# Fitting a minibinder to a mixed nonpolar and charged surface

A protein surface that mixes leucine, methionine and tyrosine with charged side chains and exposed backbone poses a double problem. A binder must cover the nonpolar groups while offering partners to any polar groups it takes out of water. Here that surface belonged to a ParB-related ThiF-related cassette protein E domain-containing protein from Bacteroidota.

Target sequence: MNTNFFKQIAGLEIEGTLHLTIRKDTENIVISILLNNDACGDKAKNLIPSLIIKGTAEELDEQFFATIEKPIESTSSLMVDMENYLKAQEIAKRQSQMEKEKADREKKEKEKRAKKYNELMEKVEELAKQEKPREAWMKLPSVEEYPEHAEKIRKRRKELSALFQPNLFEID

Starting minibinder, 68 residues: SSAFSLSELLDEVEEALEGLSDPVAEAARRILEKIRDSGFNNPWTAGFLKAFARYIAEEAEEEEEEEQ

Predicted complex (target, then binder):
């Protein structure tokens, strides 16, 4: 007598380990079926319940694979899809946290730059009020470092330089 | 008495995803489509849907707690 059990196992479109627990019970055989895919994370594995099938040997010889084929193949496909869902969710959580942290860092850096620029300009204006235009000119922020204020810096540089380097033939 | 129903649970989860276009929502929809295509007379598919719906609800509760 030939069986085709292993040929039918080989024909299942599944990934992972198929666990079969077989118990003989008087006139029946009870089979517990669990699909485990080690490539999936633990959360995906825990969503898949076991299936229990019971029948006489003759019933199972005729019906076992016809009974389990679509359910087990669908389950295998769902395990892969669940893993993809969990990965997408993790990426989205990481991206949301990274974007929040990046925005916070950019906000703090922008505020720090604005504060530093204002402090530098306050020192420049204090020196100009003390009639020290050369020192004020030397303390002006760099246009390269503060390009967002370039026109203001250039204007003030020209004004201050005129106070200690007067030029009878000055050209703008 | 609760013969309603995994189809109604599936509809509720699909409705919650309605209009969302991010990759998480799209992945969830693919799962729900396969559950619907498998039919609800498959006990593994029914069990999976219930577990998946619970998982989504738990994630929504965590997001609400973080906002508070």
């Amino acid at each position: 007598m030939n069986t085709n059990f292993f040929k039918q196992i080989a024909g299942l479109e599944i990934e992972g380990t198929l666990h079969l627990t077989i118990r003989k019970d008087t006139e029946n055989i009870v089979i517990s079926i669990l699909l485990n895919n080690d490539a999936c994370g633990d959360k995906a594995k825990n969503l898949i319940p076991s299936l229990i099938i019971k029948g006489t040997a003759e019933e199972l010889d005729e019906q076992f694979f016809a009974t389990i084929e679509k359910p087990i193949e669908s389950t295998s496909s769902l395990m892969v899809d669940m893993e993809n869902y969990l990965k997408a969710q993790e990426i989205a959580k990481r991206q949301s946290q990274m974007e929040k942290e990046k925005a916070d860092r950019e906000k703090k850096e922008k505020e720090k730059r604005a504060k530093k620029y204002n402090e530098l300009m306050e020192k420049v204006e204090e020196l100009a009020k003390q009639e020290k235009p050369r020192e004020a000119w030397m303390k002006l922020p760099s246009v390269e470092e503060y390009p967002e204020h370039a026109e203001k810096i250039r204007k003030r540089r020209k004004e201050l330089s005129a106070l200690f380097q007067p030029n009878l033939f000055e050209i703008d | 008495s609760s013969a309603f129903s995994l189809s109604e649970l599936l509809d509720e989860v699909e409705e919650a995803l309605e209009g969302l276009s991010d990759p998480v929502a799209e992945a969830a929809r693919r799962i729900l489509e396969k559950i619907r295509d498998s039919g609800f007379n498959n006990p593994w598919t029914a069990g999976f849907l219930k577990a998946f719906a619970r998982y989504i609800a738990e994630e929504a509760e965590e997001e609400e707690e973080e906002e508070q």

All structures and effects on binding described here were computational predictions, not measurements.

The starting binder laid its second and third helices against a helical stretch of the target that included Leu78, Met82 and Tyr85. Each trial mutated the best design so far and was compared with it.

## The nonpolar center and its rim

Trial 1 made Phe52Tyr, and the predicted change in binding was a decrease. In the binder's third helix, Phe52 had rested against target Met82 and Tyr85. The variant could not be placed reliably, so the cost of burying an added hydroxyl was only a possible explanation.

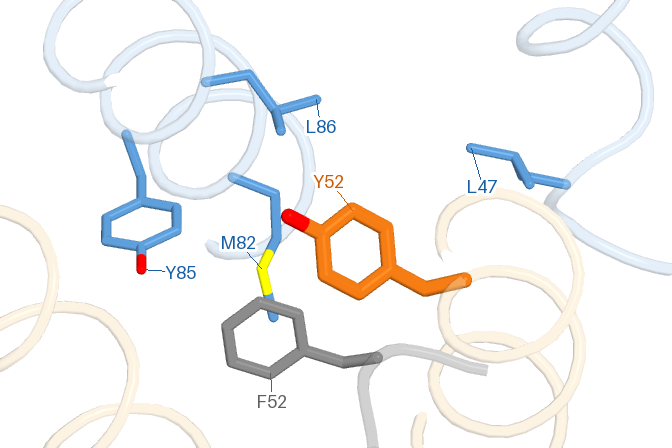
Phe52Tyr, with the old side chain gray, the new one orange, and target Leu47, Met82, Tyr85 and Leu86 blue. Throughout, dashed lines are the polar contacts of just the one model drawn; the text counts only contacts that most of the models share.

In trial 2, the computed consequence of Ile31Leu was weakened binding. Ile31, in the binder's second helix, had touched target Asp81, Met82 and Tyr85. No dependable arrangement emerged with leucine. Because the two residues are isomers, the result suggested that side-chain shape mattered here.

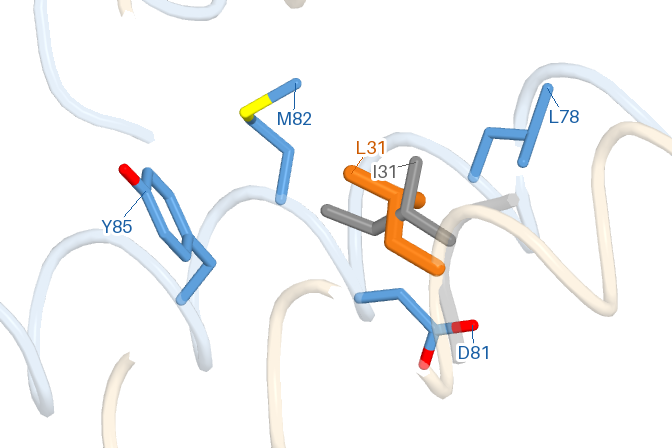
Ile31Leu beside target Leu78, Asp81, Met82 and Tyr85.

With Lys34Phe, Phe48Leu and Ile56His in trial 3, the complex was expected to be far less stable. Binder Lys34 had formed a salt bridge with target Asp81 and a hydrogen bond with Ser77. Binder Phe48 had nestled among target Leu47, Ile48, Leu78 and Met82, while binder Ile56 only grazed target Tyr85. Lost charge pairing and reduced packing were both plausible causes, but the variant's position was uncertain.

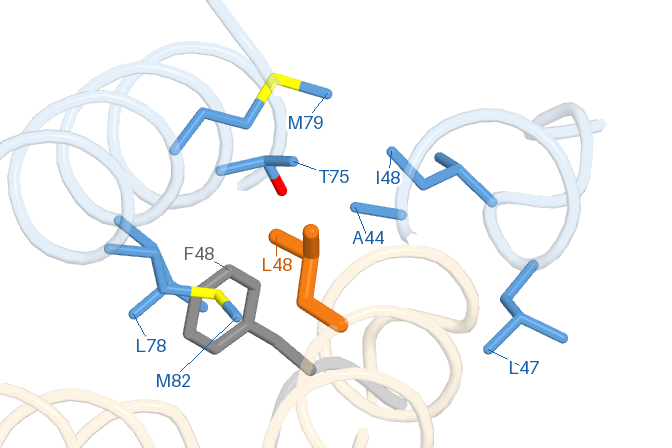
Phe48Leu among target residues including Leu47, Ile48, Leu78 and Met82.

After Pro43Met, Trp44Tyr and Ala51Val in trial 4, modelled binding moved downward. Binder Trp44 had spanned a patch including target Ile33, Pro71 and Thr75 and hydrogen-bonded to the backbone of target Pro49. Binder Pro43 had met target Leu51, and binder Ala51 had brushed target Leu47. The variant gave no trustworthy structure, and no single mutation could be blamed.

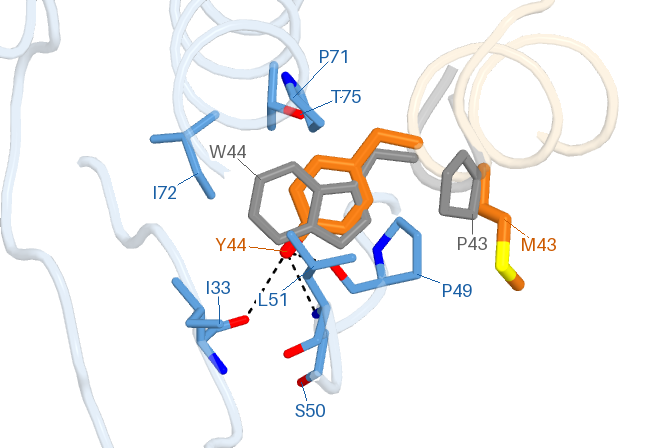
Trp44Tyr and Pro43Met near target Ile33, Pro49, Leu51, Pro71 and Thr75.

Trial 5 combined Arg30Tyr, Phe48His and Tyr55Glu, and the predicted change was a large decrease in binding. Binder Arg30 had scarcely reached target Asp81, but binder Tyr55 had covered target Met82, Tyr85 and Leu86 and hydrogen-bonded to Gln89. More polar residues at binder positions 48 and 55 may have suited their nonpolar neighbors poorly, although the new contacts were unresolved. The starting design remained the best so far.

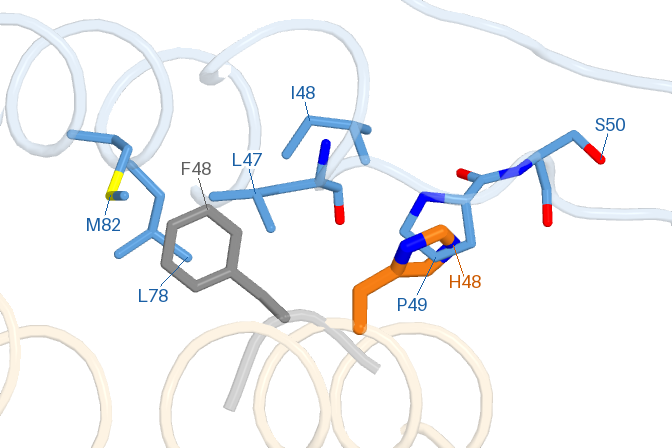
Phe48His, laid onto the earlier design's pose, near target Leu47, Ile48, Leu78 and Met82.

## Along the third helix and across to the second

In trial 6, the computed consequence of Arg54Leu was strengthened binding, and the mutation was kept. The arginine had lacked a steady partner, whereas leucine lightly touched target Leu47. Binder Trp44 gained contact with target Ile48, binder Ala51 reached target Ala44, and binder Phe48 exchanged target Leu47 for Met79. The leucine's own contact seemed too slight to explain the gain, which may have come from this wider repacking.

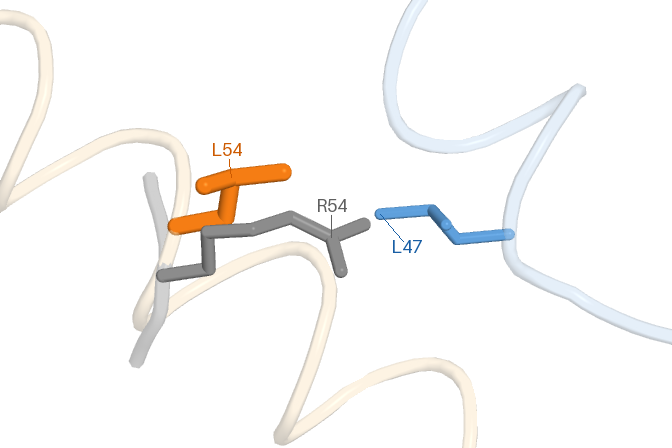
Arg54Leu beside target Leu47.

With Arg30Gln, Lys34Tyr and Phe48Leu in trial 7, the complex was expected to be much less stable. Its geometry was uncertain. As in trial 3, the binder lost both the positive charge facing target Asp81 and the ring lying against target Ile48, Leu78 and Met82, so these possible costs could not be separated.

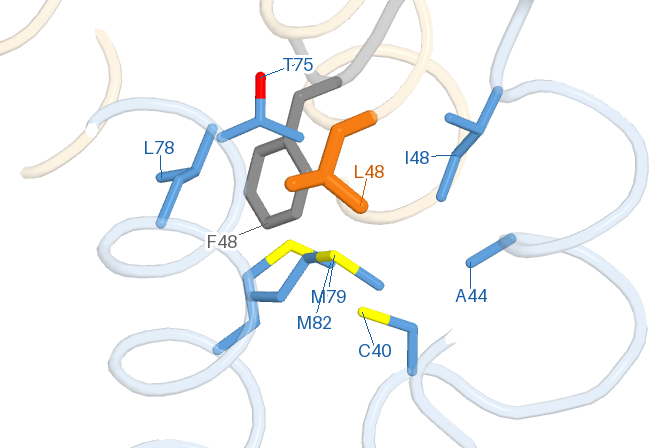
Phe48Leu with target Ile48, Thr75, Leu78, Met79 and Met82.

After Phe52Leu in trial 8, modelled binding moved upward, and this mutation joined Arg54Leu. Leucine kept contact with target Tyr85 but released Met82. Binder Pro43 and Phe48 gained target Pro49 and Thr75, respectively, while binder Ile31, Ile35 and Asn42 lost some packing. Together with trial 1, this suggested that a smaller aliphatic side chain at position 52 let the helix settle better than an aromatic ring did.

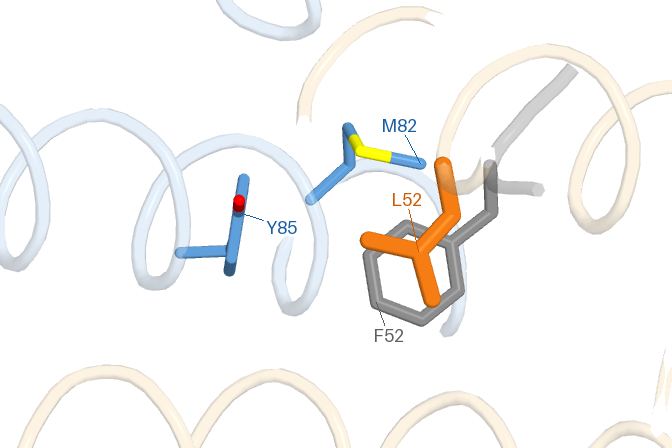
Phe52Leu beside target Met82 and Tyr85.

Trial 9 introduced Ile31Lys, Lys34Glu and Ala51Met, and predicted binding decreased sharply. Binder Ala51 had by now fitted against target Lys43 and Ala44, and methionine needed more room. The other mutations put a charge where isoleucine had met target Met82 and an acid where lysine had paired with target Asp81. Any of these could have contributed, and no reliable structure distinguished them.

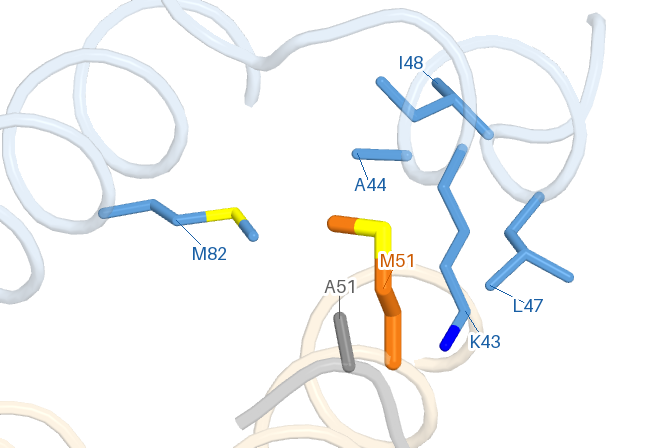
Ala51Met near target Lys43, Ala44, Leu47, Ile48 and Met82.

In trial 10, the computed consequence of Arg30Lys was essentially preserved binding. Both side chains were positive and only skimmed target Asp81, consistent with a conservative exchange at the rim. The binder retained arginine.

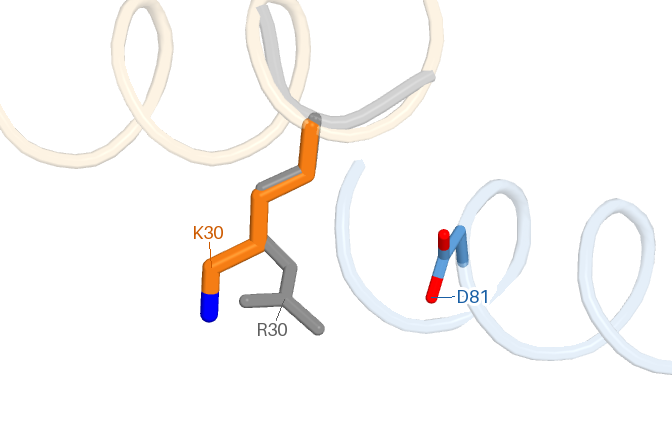
Arg30Lys beside target Asp81.

## The target loop from Cys40 to Lys43

With Tyr55His in trial 11, the complex was expected to be about as stable as before. In the best design so far, binder Tyr55 had come to hydrogen-bond with the backbone of target Cys40, Asp42 and Lys43 while still touching Met82 and Leu86. Histidine kept the Cys40 bond and lay against target Ala44 and Leu86, with packing gained and lost elsewhere. A smaller polar ring apparently sufficed, but it was not carried forward.

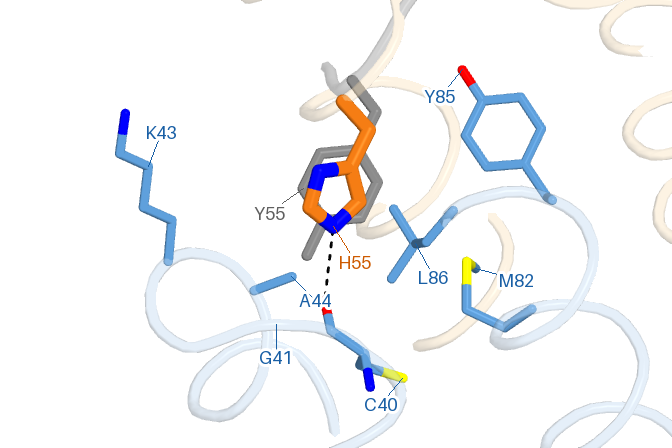
Tyr55His near target Cys40, Lys43, Ala44, Met82 and Leu86.

After Tyr55Leu, Glu58Arg and Glu66Phe in trial 12, modelled binding moved far downward. Binder Leu55 touched target Tyr85 and Leu86, but its side chain could not hydrogen-bond to the loop. Binder Glu58 had paired with target Lys43, whereas arginine found no lasting partner. Binder Phe66 retained packing and a backbone hydrogen bond with target Lys100 but gave up the salt bridge. The combined polar losses probably outweighed the new packing.

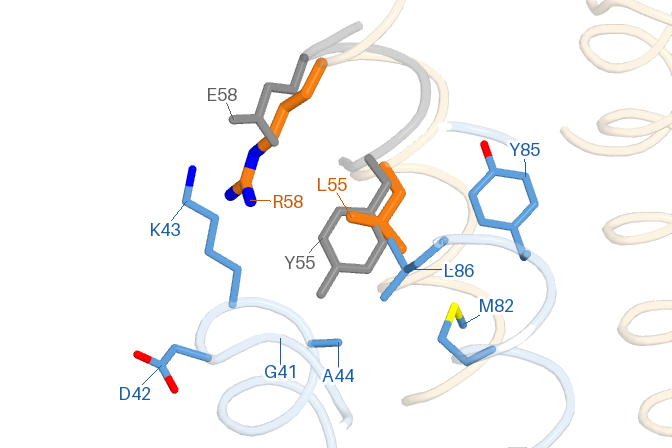
Tyr55Leu and Glu58Arg near target Asp42, Lys43, Tyr85 and Leu86.

Trial 13 made Ala28Ser, Lys50Arg and Tyr55Thr, and the predicted change was a large decrease in binding. Binder Ser28 still met target Tyr85, and binder Arg50, like the lysine, hardly reached target Leu47. Binder Thr55 touched only target Tyr85, leaving the loop without its hydrogen-bond partner. This was the most visible loss, although the trial did not isolate it.

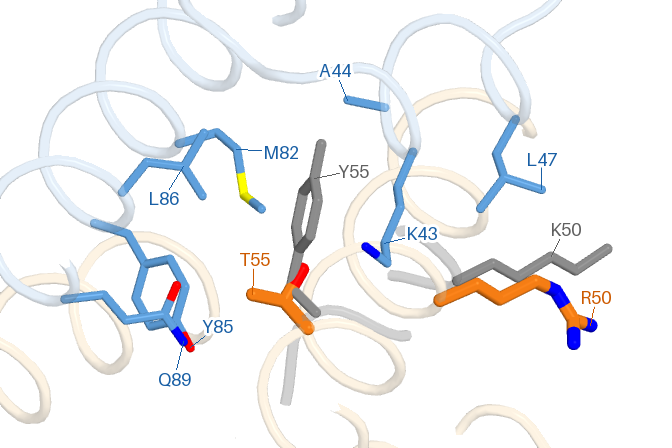
Tyr55Thr and Lys50Arg near target Lys43, Leu47, Met82 and Tyr85.

## The second helix against target Asp81 and Tyr85

With Ile31Thr, Ile56Pro and Glu66Arg in trial 14, the complex was expected to be far less stable. No clear binding arrangement emerged. Threonine offered less nonpolar surface to target Met82, proline could have disrupted the binder's third helix, and arginine reversed the charge that had paired with target Lys100.

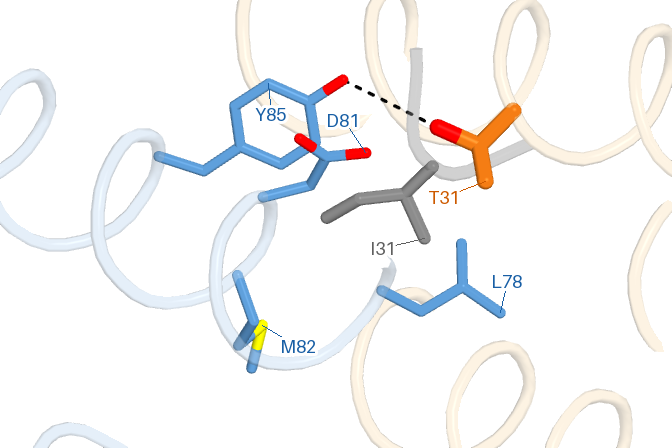
Ile31Thr beside target Leu78, Asp81, Met82 and Tyr85.

After Ala28Tyr alone in trial 15, modelled binding fell steeply. The methyl group of binder Ala28 had sat directly against target Tyr85. A large ring probably could not fit between the helices there, although the variant's placement was too uncertain to show a clash.

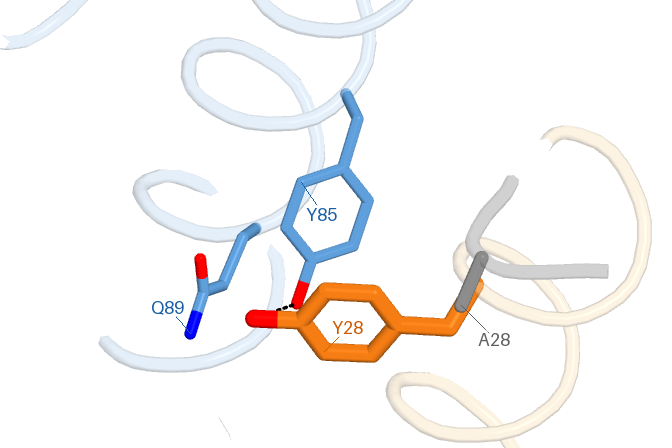
Ala28Tyr beside target Tyr85 and Gln89.

In trial 16, the computed consequence of Ile31Lys, Lys34Val and Leu52Phe was greatly weakened binding. The new contacts could not be established. The mutations brought charge to a position facing target Met82, removed the lysine paired with target Asp81, and undid the favorable change of trial 8. The best design so far still carried only Arg54Leu and Phe52Leu.

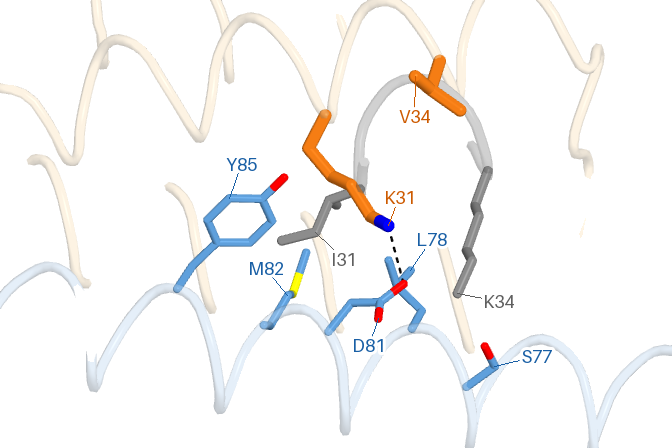
Ile31Lys and Lys34Val near target Ser77, Leu78, Asp81, Met82 and Tyr85.

## The surface around target Leu47 and Pro49

With Trp44Leu, Ala51Leu and Tyr55Glu in trial 17, the complex was expected to be less stable. Binder Leu44 retained target Ile48, Pro49 and Thr75 but lost the rest of the tryptophan's packing and its hydrogen bond. Binder Glu55 traded hydrogen bonds to the loop backbone for a salt bridge with target Lys43. Binder Leu51 added contacts with target Leu47 and Met82, which apparently did not offset the losses.

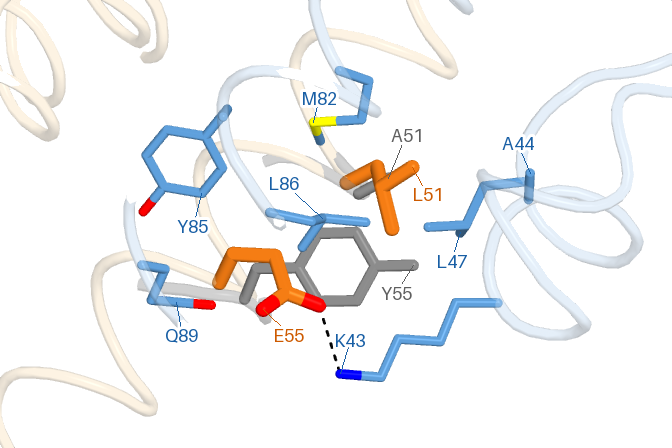
Tyr55Glu and Ala51Leu near target Lys43, Ala44, Leu47, Met82 and Tyr85.

After Val24Pro, Trp44Gln and Ala51Leu in trial 18, modelled binding moved upward, and all three were kept. Binder Val24 had touched target Tyr85 and Ala88, whereas proline met Ala88, Gln89 and Ala92. Binder Gln44 covered less surface than tryptophan but preserved the hydrogen bond to the target Pro49 backbone and added one to Thr75. Binder Leu51 again reached target Leu47 and Met82.

Elsewhere, binder Asn42 gained a hydrogen bond to the target Pro71 backbone, while binder Tyr55 lost those to target Asp42 and Lys43. Glutamine may have placed a hydrogen-bond donor where leucine had none and tyrosine had different geometry, but no mutation in this set was tested alone.

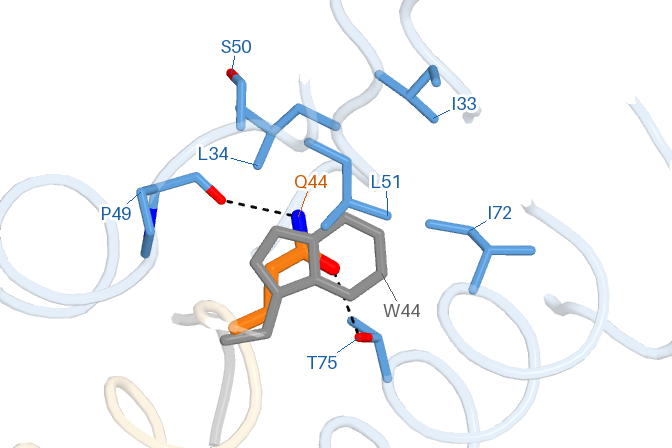
Trp44Gln near target Ile33, Pro49, Leu51, Ile72 and Thr75.

## The whole interface

The best design overall carried Val24Pro, Trp44Gln, Ala51Leu, Phe52Leu and Arg54Leu. It was predicted to bind far better than the starting design, with a confidently modelled interface.

Final sequence: SSAFSLSELLDEVEEALEGLSDPPAEAARRILEKIRDSGFNNPQTAGFLKLLALYIAEEAEEEEEEEQ

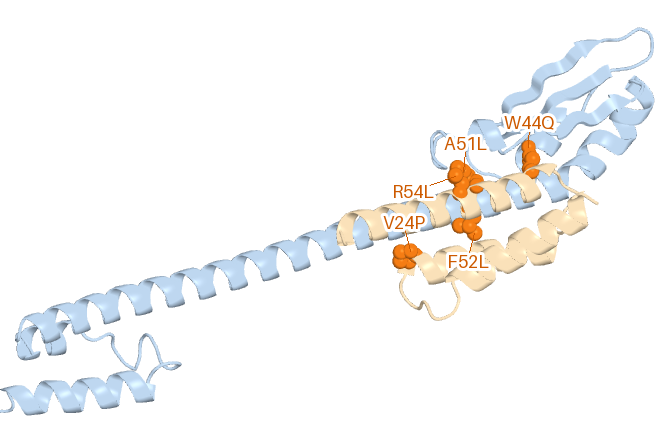
The final complex, with the target pale blue, the binder pale orange, and side chains that differ from the start as orange spheres.

The predictions favored a closely fitted nonpolar center over target Leu78, Met82 and Tyr85. Single mutations supported a small residue at binder position 28, isoleucine at 31, and leucine at 52 and at the nearby rim position 54. Binder Phe48 and Leu51 also packed extensively, although they were tested only in combinations.

Around that center, the favored designs supplied polar partners: a donor at binder position 44 for the target Pro49 backbone, and tyrosine or histidine at 55 for the target Cys40 backbone. Binder Lys34 paired with target Asp81, while binder glutamates 58, 59, 62 and 66 met target Lys43, Lys93 and Lys100.

The predictions disfavored a bulky ring at binder position 28 and aromatic residues at 52. With less certainty about individual causes, they also argued against polar residues at 31, replacing Phe48, placing proline in the middle of the third helix, and removing or reversing the paired charges.